# Swapping side chains on a minibinder against RimM

The starting design is an 85-residue minibinder that lays two helices against the PRC barrel domain of ribosome maturation factor RimM, from Leuconostoc mesenteroides subsp. mesenteroides. All structures and effects on binding here are a prediction model's best guesses, not measurements.

Target: DDQYYYDEIIDSTVVDLDGNKIGVVKEIMETGANDVWIVQRDGQSDALIPMIDDVVKSVDVDAKLITIDALEGL

Starting design: QSFRTRADRIKSINERKAEVARRERSIEEQIDKALDQADKGNYSSAQIRLLIAGSIQLAVNPDMQRIRDLTASVVAQEEEAKANQ

This is the structural model for those sequences.
């Protein structure tokens, strides 16, 4: 299909626009609206990333790499 | 790819209760961060955090009035800031 499956997103590496690693997706919260990705980070609380175009800039399923525009105070 | 079984869709009452509690804490955390960001003039960040809170709220309990009111307030603050400068 034309949508991402759970297995395609789980364990993907998340980077910011500068290429800095933020973390790894450990869970997807399905909400009925915008899905929220829960990103595990080294030594920090989990980051919550909404699946919207303003935040998620690219998803490379083959590379398991997600690029986001990181929120201030993430 | 491996398929999702019927057992994966069934959660114990205890697991569901813990999940709801975690989601409610996340809602409150995102609202707090949004208000802090709005106080600092970071309106885009504030609105995105309220969007996260709203998405989680919808999944837990679709009483969205509080988050809609907060979002409208942040939008109004942004519009006022733009009009002045």
């Amino acid at each position: 299909d034309d949508q991402y499956y759970y297995d395609e997103i789980i364990d993907s590496t998340v980077v910011d626009l500068d290429g800095n690693k933020i973390g790894v997706v450990k869970e997807i919260m399905e909400t009925g609206a915008n899905d929220v990705w829960i990103v595990q980070r080294d030594g920090q609380s989990d980051a919550l990333i909404p699946m919207i175009d303003d935040v998620v800039k690219s998803v490379d399923v083959d590379a398991k790499l997600i690029t986001i525009d990181a929120l201030e105070g993430l | 790819q491996s398929f999702r079984t019927r057992a994966d869709r069934i959660k114990s009452i205890n697991e569901r209760k813990a999940e709801v509690a975690r989601r409610e804490r996340s809602i409150e955390e995102q609202i707090d961060k949004a208000l802090d960001q709005a106080d600092k003039g970071n309106y885009s960040s504030a609105q995105i955090r309220l969007l996260i809170a709203g998405s989680i709220q919808l999944a837990v309990n679709p009483d969205m009035q509080r988050i809609r009111d907060l979002t409208a307030s942040v939008v109004a603050q942004e519009e006022e800031a733009k009009a002045n400068q």

Helix 2 supplies most of the interface. Its I48, L51, I52 and I56 cover a largely hydrophobic surface that includes target M29, V36, L48, P50, I52, V55 and L71, while S45 and R49 hydrogen-bond to the target backbone at E72 and G73. From helix 1, R23 rests on target M29 and Q37 on target E72.

Each step is made from, and compared with, the best design so far. Residues are the binder's unless marked as the target's.

## 1. I to V at position 48

This swap is predicted to be neutral. I48 touches target V55 and L71; the smaller valine keeps target V55 and meets target P50 and L74. One set of hydrophobic contacts seems to replace another of similar value, and I48 stays.

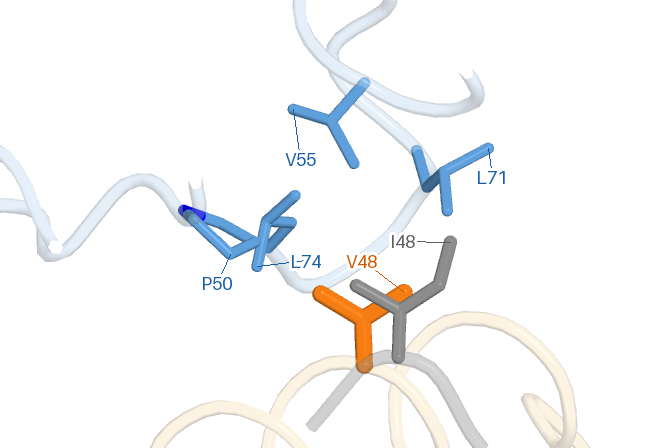
I to V at position 48, with the old side chain in gray, the new in orange and target P50, V55, L71 and L74 in blue. In every panel, a dashed line is a polar contact in that particular model; only those that persist from model to model count as bonds in the text.

## 2. R to Q at position 23, A to Y at position 59

The pair comes out behind in the prediction. R23 lies against target M29 and A59 against target T31, but the variant cannot be placed reliably. Tyrosine may be too bulky for alanine's space, though either swap could be responsible. Neither is kept.

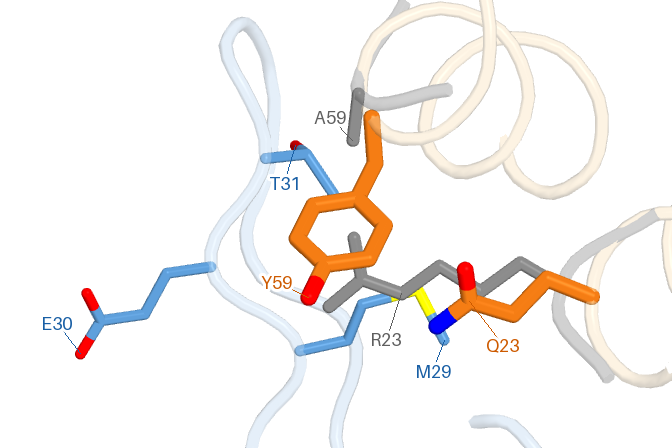
R to Q at position 23 and A to Y at position 59, near target M29, E30 and T31.

## 3. Q to N at position 1

Predicted affinity is essentially unchanged. Q1, at the binder's tip, has no lasting contact, and asparagine only grazes target Y4. The binder shifts and Q30 meets target L48, with no evident benefit, so Q1 remains.

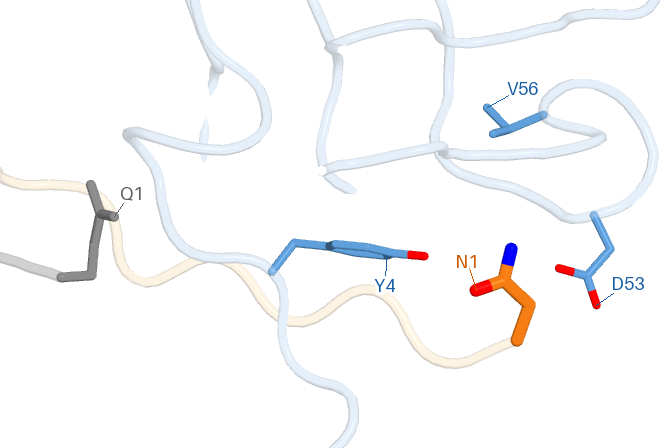
Q to N at position 1, with the old binder overlaid on the new pose near target Y4, D53 and V56.

## 4. R to V at position 4

The prediction is a tie. Neither side chain at this loop position holds on to the target, which probably explains the indifference. Q37 loses touch with target E72 at no apparent cost, and the starting design stands.

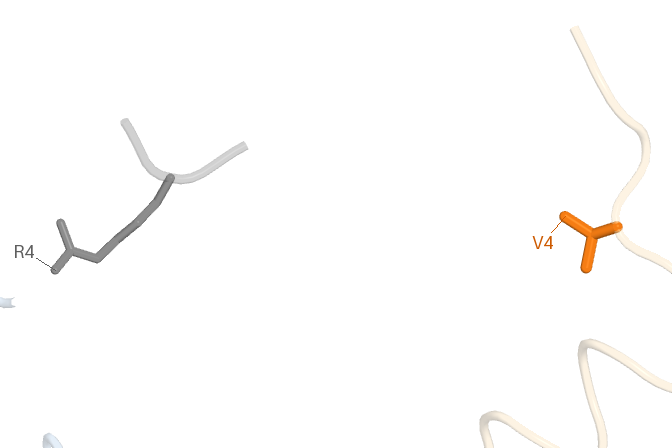
R to V at position 4, with the old binder overlaid on the new pose and no target residue close enough to draw.

## 5. L to M at position 51

Predicted affinity decreases. L51, on helix 2, sits against target N34, P50 and I52, whereas the methionine variant has no dependable placement. Branched leucine may fit this patch better than a flexible chain of similar hydrophobicity, and it is retained.

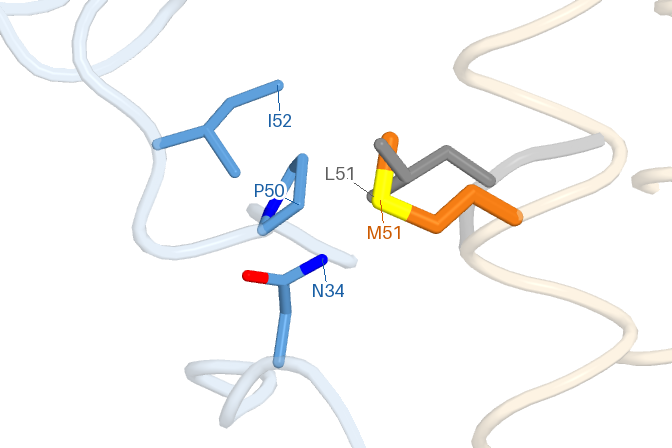
L to M at position 51, beside target N34, P50 and I52.

## 6. R to Y at position 49, I to K at position 56

The result is a large predicted loss. R49 touches target L71 and bonds to the backbone of target G73, while I56 covers target M29. The variant's placement is uncertain. A charge facing methionine is a plausible cause, but this step cannot separate the swaps, and both are dropped.

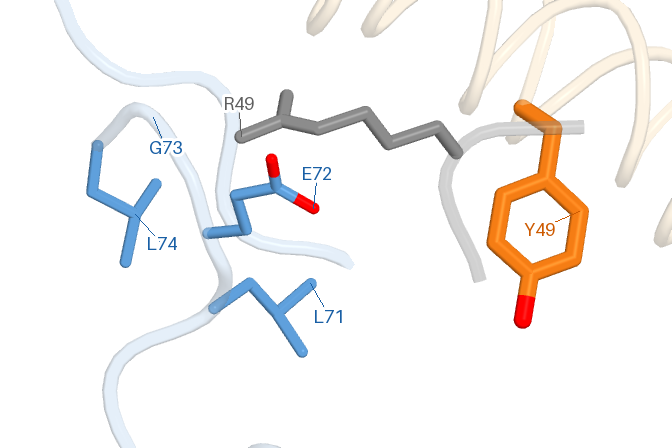
R to Y at position 49, beside target L71, E72, G73 and L74.

## 7. S to L at position 26

The result is a large predicted gain. On helix 1, S26 scarcely reaches target L48, but leucine settles against both target M29 and L48, probably burying hydrophobic surface that serine leaves open.

Elsewhere, R23 gains a hydrogen bond to the backbone of target E30, Q30 meets target L48 and I48 meets target P50, while L51 eases away from target N34. L26 is carried forward.

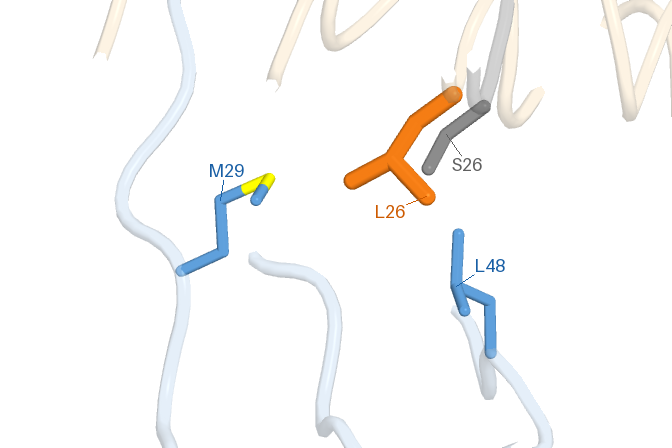
S to L at position 26, beside target M29 and L48.

## 8. R to F at position 49

Predicted affinity increases. Arginine's hydrogen bond to the backbone of target G73 gives way to a ring lying against target L71, G73 and L74, a nonpolar stretch that plausibly suits it. K33 now bonds to that backbone instead, and Q37 also reaches target G73, although I48 leaves target P50. F49 joins L26 in the best design so far.

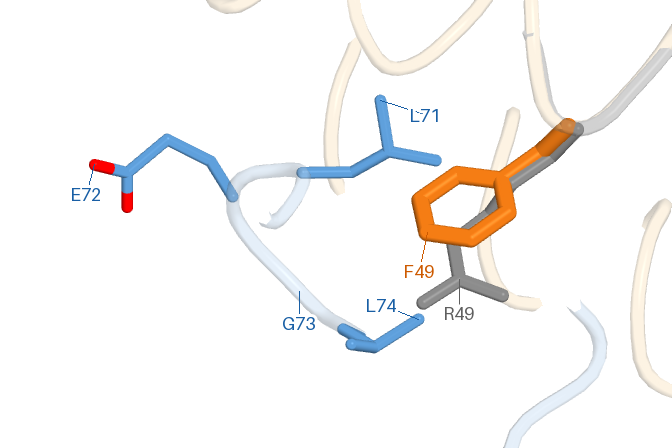
R to F at position 49, beside target L71, E72, G73 and L74.

## 9. R to G at position 22, F to H at position 49

Together these swaps are predicted to be deleterious. Glycine removes the salt bridge from R22, on helix 1, to target E27, and R23 loses its bond to target E30. Histidine keeps phenylalanine's contact with target G73, but trades target L71 and L74 for a hydrogen bond to the backbone of target E72.

The lost charge pair, or glycine's tendency to loosen helices, could explain the result, though neither swap is isolated. The pair is discarded.

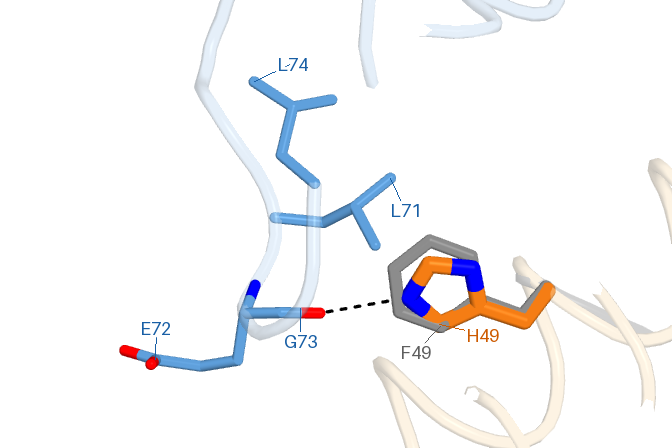
F to H at position 49, beside target L71, E72, G73 and L74.

## 10. I to K at position 56

Predicted affinity falls sharply. Where isoleucine covers target M29, lysine finds no stable partner, and the binder sits differently. Burying a charge on this nonpolar surface is probably costly, which could also account for step 6. I56 stays.

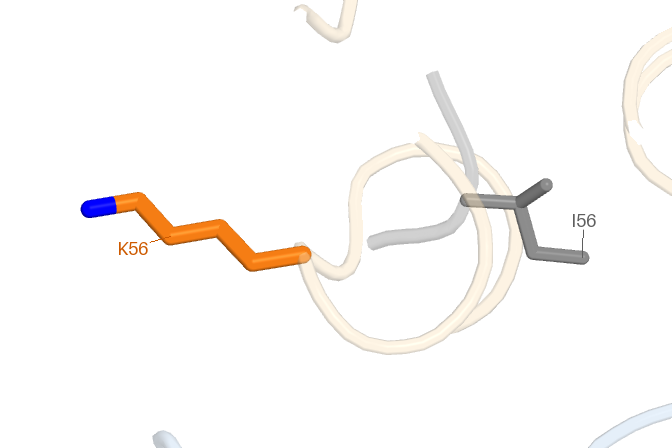
I to K at position 56, with the old binder overlaid on the new pose and no target residue close enough to draw.

## 11. L to R at position 51

The variant comes out level in the prediction. By now L51 only brushes target N34, P50 and I52. Arginine leans on target I52 and hydrogen-bonds to target N34, which also gains a bond from S55. These polar contacts, which methionine is poorly equipped to make, may offset the cost of replacing leucine. The swap is not adopted.

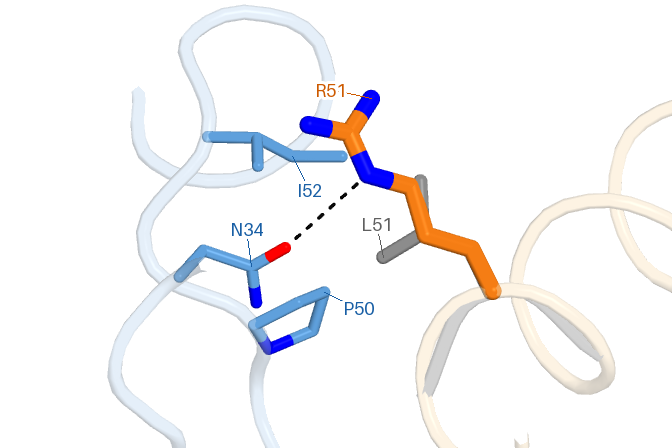
L to R at position 51, beside target N34, P50 and I52.

## 12. I to H at position 56

This swap is predicted to be strongly deleterious. Without isoleucine against target M29, no trustworthy pose emerges. Histidine and lysine differ in shape but are both polar, suggesting that this site prefers a nonpolar side chain. I56 is kept.

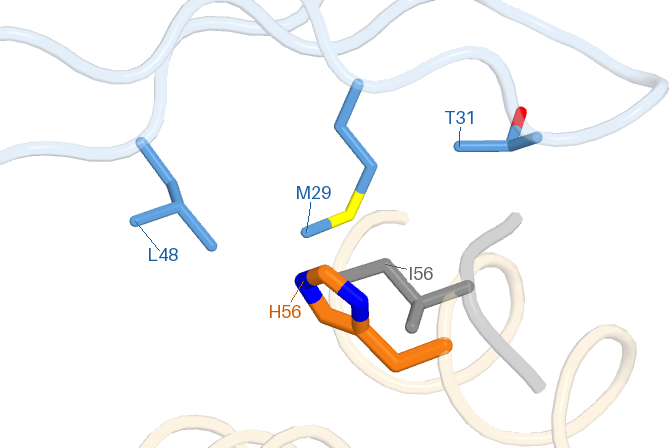
I to H at position 56, with the variant overlaid on the earlier pose near target M29, T31 and L48.

## 13. F to H at position 49, A to S at position 59

The pair comes out ahead in the prediction. Histidine exchanges phenylalanine's contacts with target L71, G73 and L74 for a hydrogen bond to the backbone of target E72. Serine, like alanine, rests on target T31.

The contacts do not show which swap helps, but histidine's presence here suggests that glycine was the problem in step 9. The best design so far now carries L26, H49 and S59.

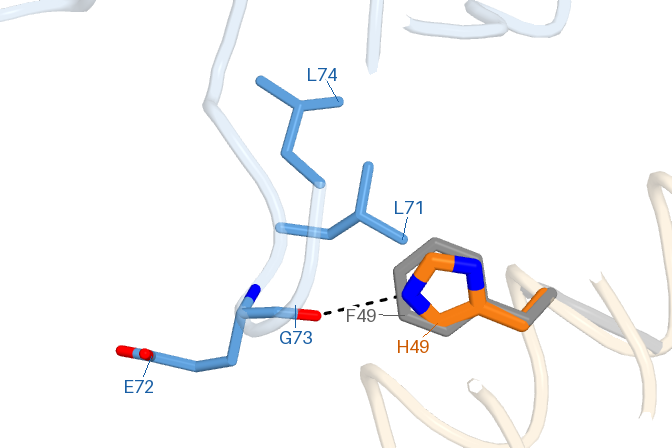
F to H at position 49, with target L71, E72, G73 and L74.

## 14. Q to V at position 30

Predicted affinity holds steady. Q30, on helix 1, lies against target L48, which the shorter valine hardly reaches. L26 also loses target L48, and K33 its bond to target G73. New contacts from L51 and S55 to target N34 may compensate. Q30 remains.

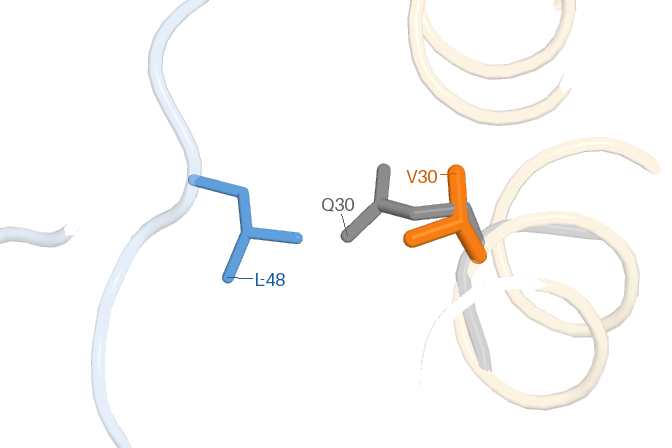
Q to V at position 30, beside target L48.

## 15. Q to I at position 30, S to Q at position 55

This variant falls far behind in the prediction. Like the residues they replace, I30 touches target L48 and Q55 touches target T31. K33 and Q37 both lose target G73, but the contacts do not explain so large a drop. Since position 30 tolerates valine, crowding by the longer Q55 is a reasonable, unproven suspect. Neither swap is kept.

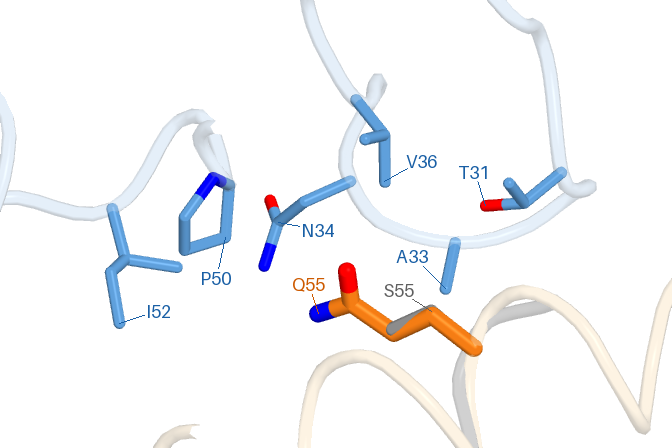
S to Q at position 55, among target T31, A33, N34, V36, P50 and I52.

## 16. R to Q at position 22

The swap brings a predicted loss. R22 forms a salt bridge with target E27, which uncharged glutamine only skims. Glutamine suits helices well, so the charge pair itself appears to matter, consistent with step 9. R22 stays.

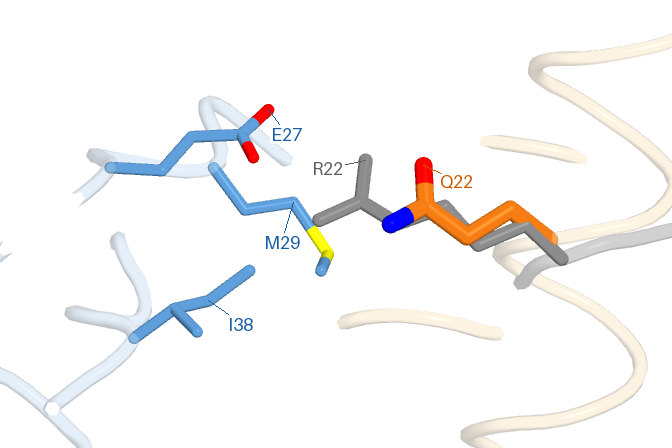
R to Q at position 22, near target E27, M29 and I38.

## What this target wants from a binder

The best design overall comes from step 13 and is far ahead of the start in the prediction. It carries S to L at position 26, R to H at position 49 and A to S at position 59.

Final design: QSFRTRADRIKSINERKAEVARRERLIEEQIDKALDQADKGNYSSAQIHLLIAGSIQLSVNPDMQRIRDLTASVVAQEEEAKANQ

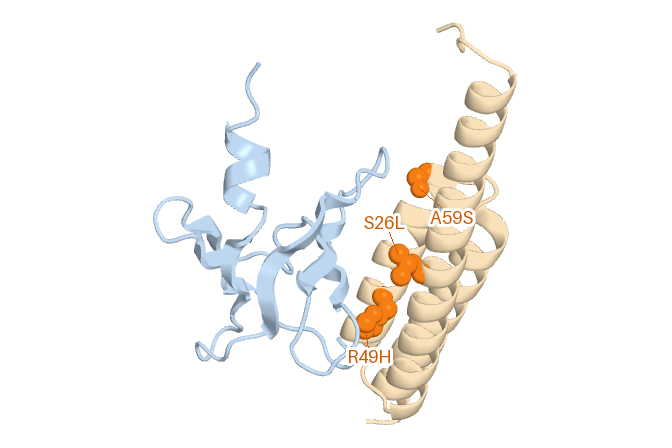
The final complex, with the target in pale blue, the binder in pale orange and side chains that differ from the start as orange spheres.

The predictions favor a hydrophobic center drawn from both helices: leucine at position 26 against target L48, and isoleucine at position 56 against target M29. I48, L51 and the untested I52 complete it, with valine tolerated at position 48 and arginine at position 51.

Around that center, they favor a positive charge at position 22, facing target E27. R23, K33, S45 and H49 make modelled hydrogen bonds to the backbone of the target's loops. At position 49, phenylalanine is preferred to arginine, and histidine does better still when paired with serine at position 59.

The predictions argue against polar or charged residues at position 56, methionine at position 51 and removing the charge at position 22. Larger side chains at positions 55 and 59, facing target T31, also look risky, although that evidence comes only from paired swaps.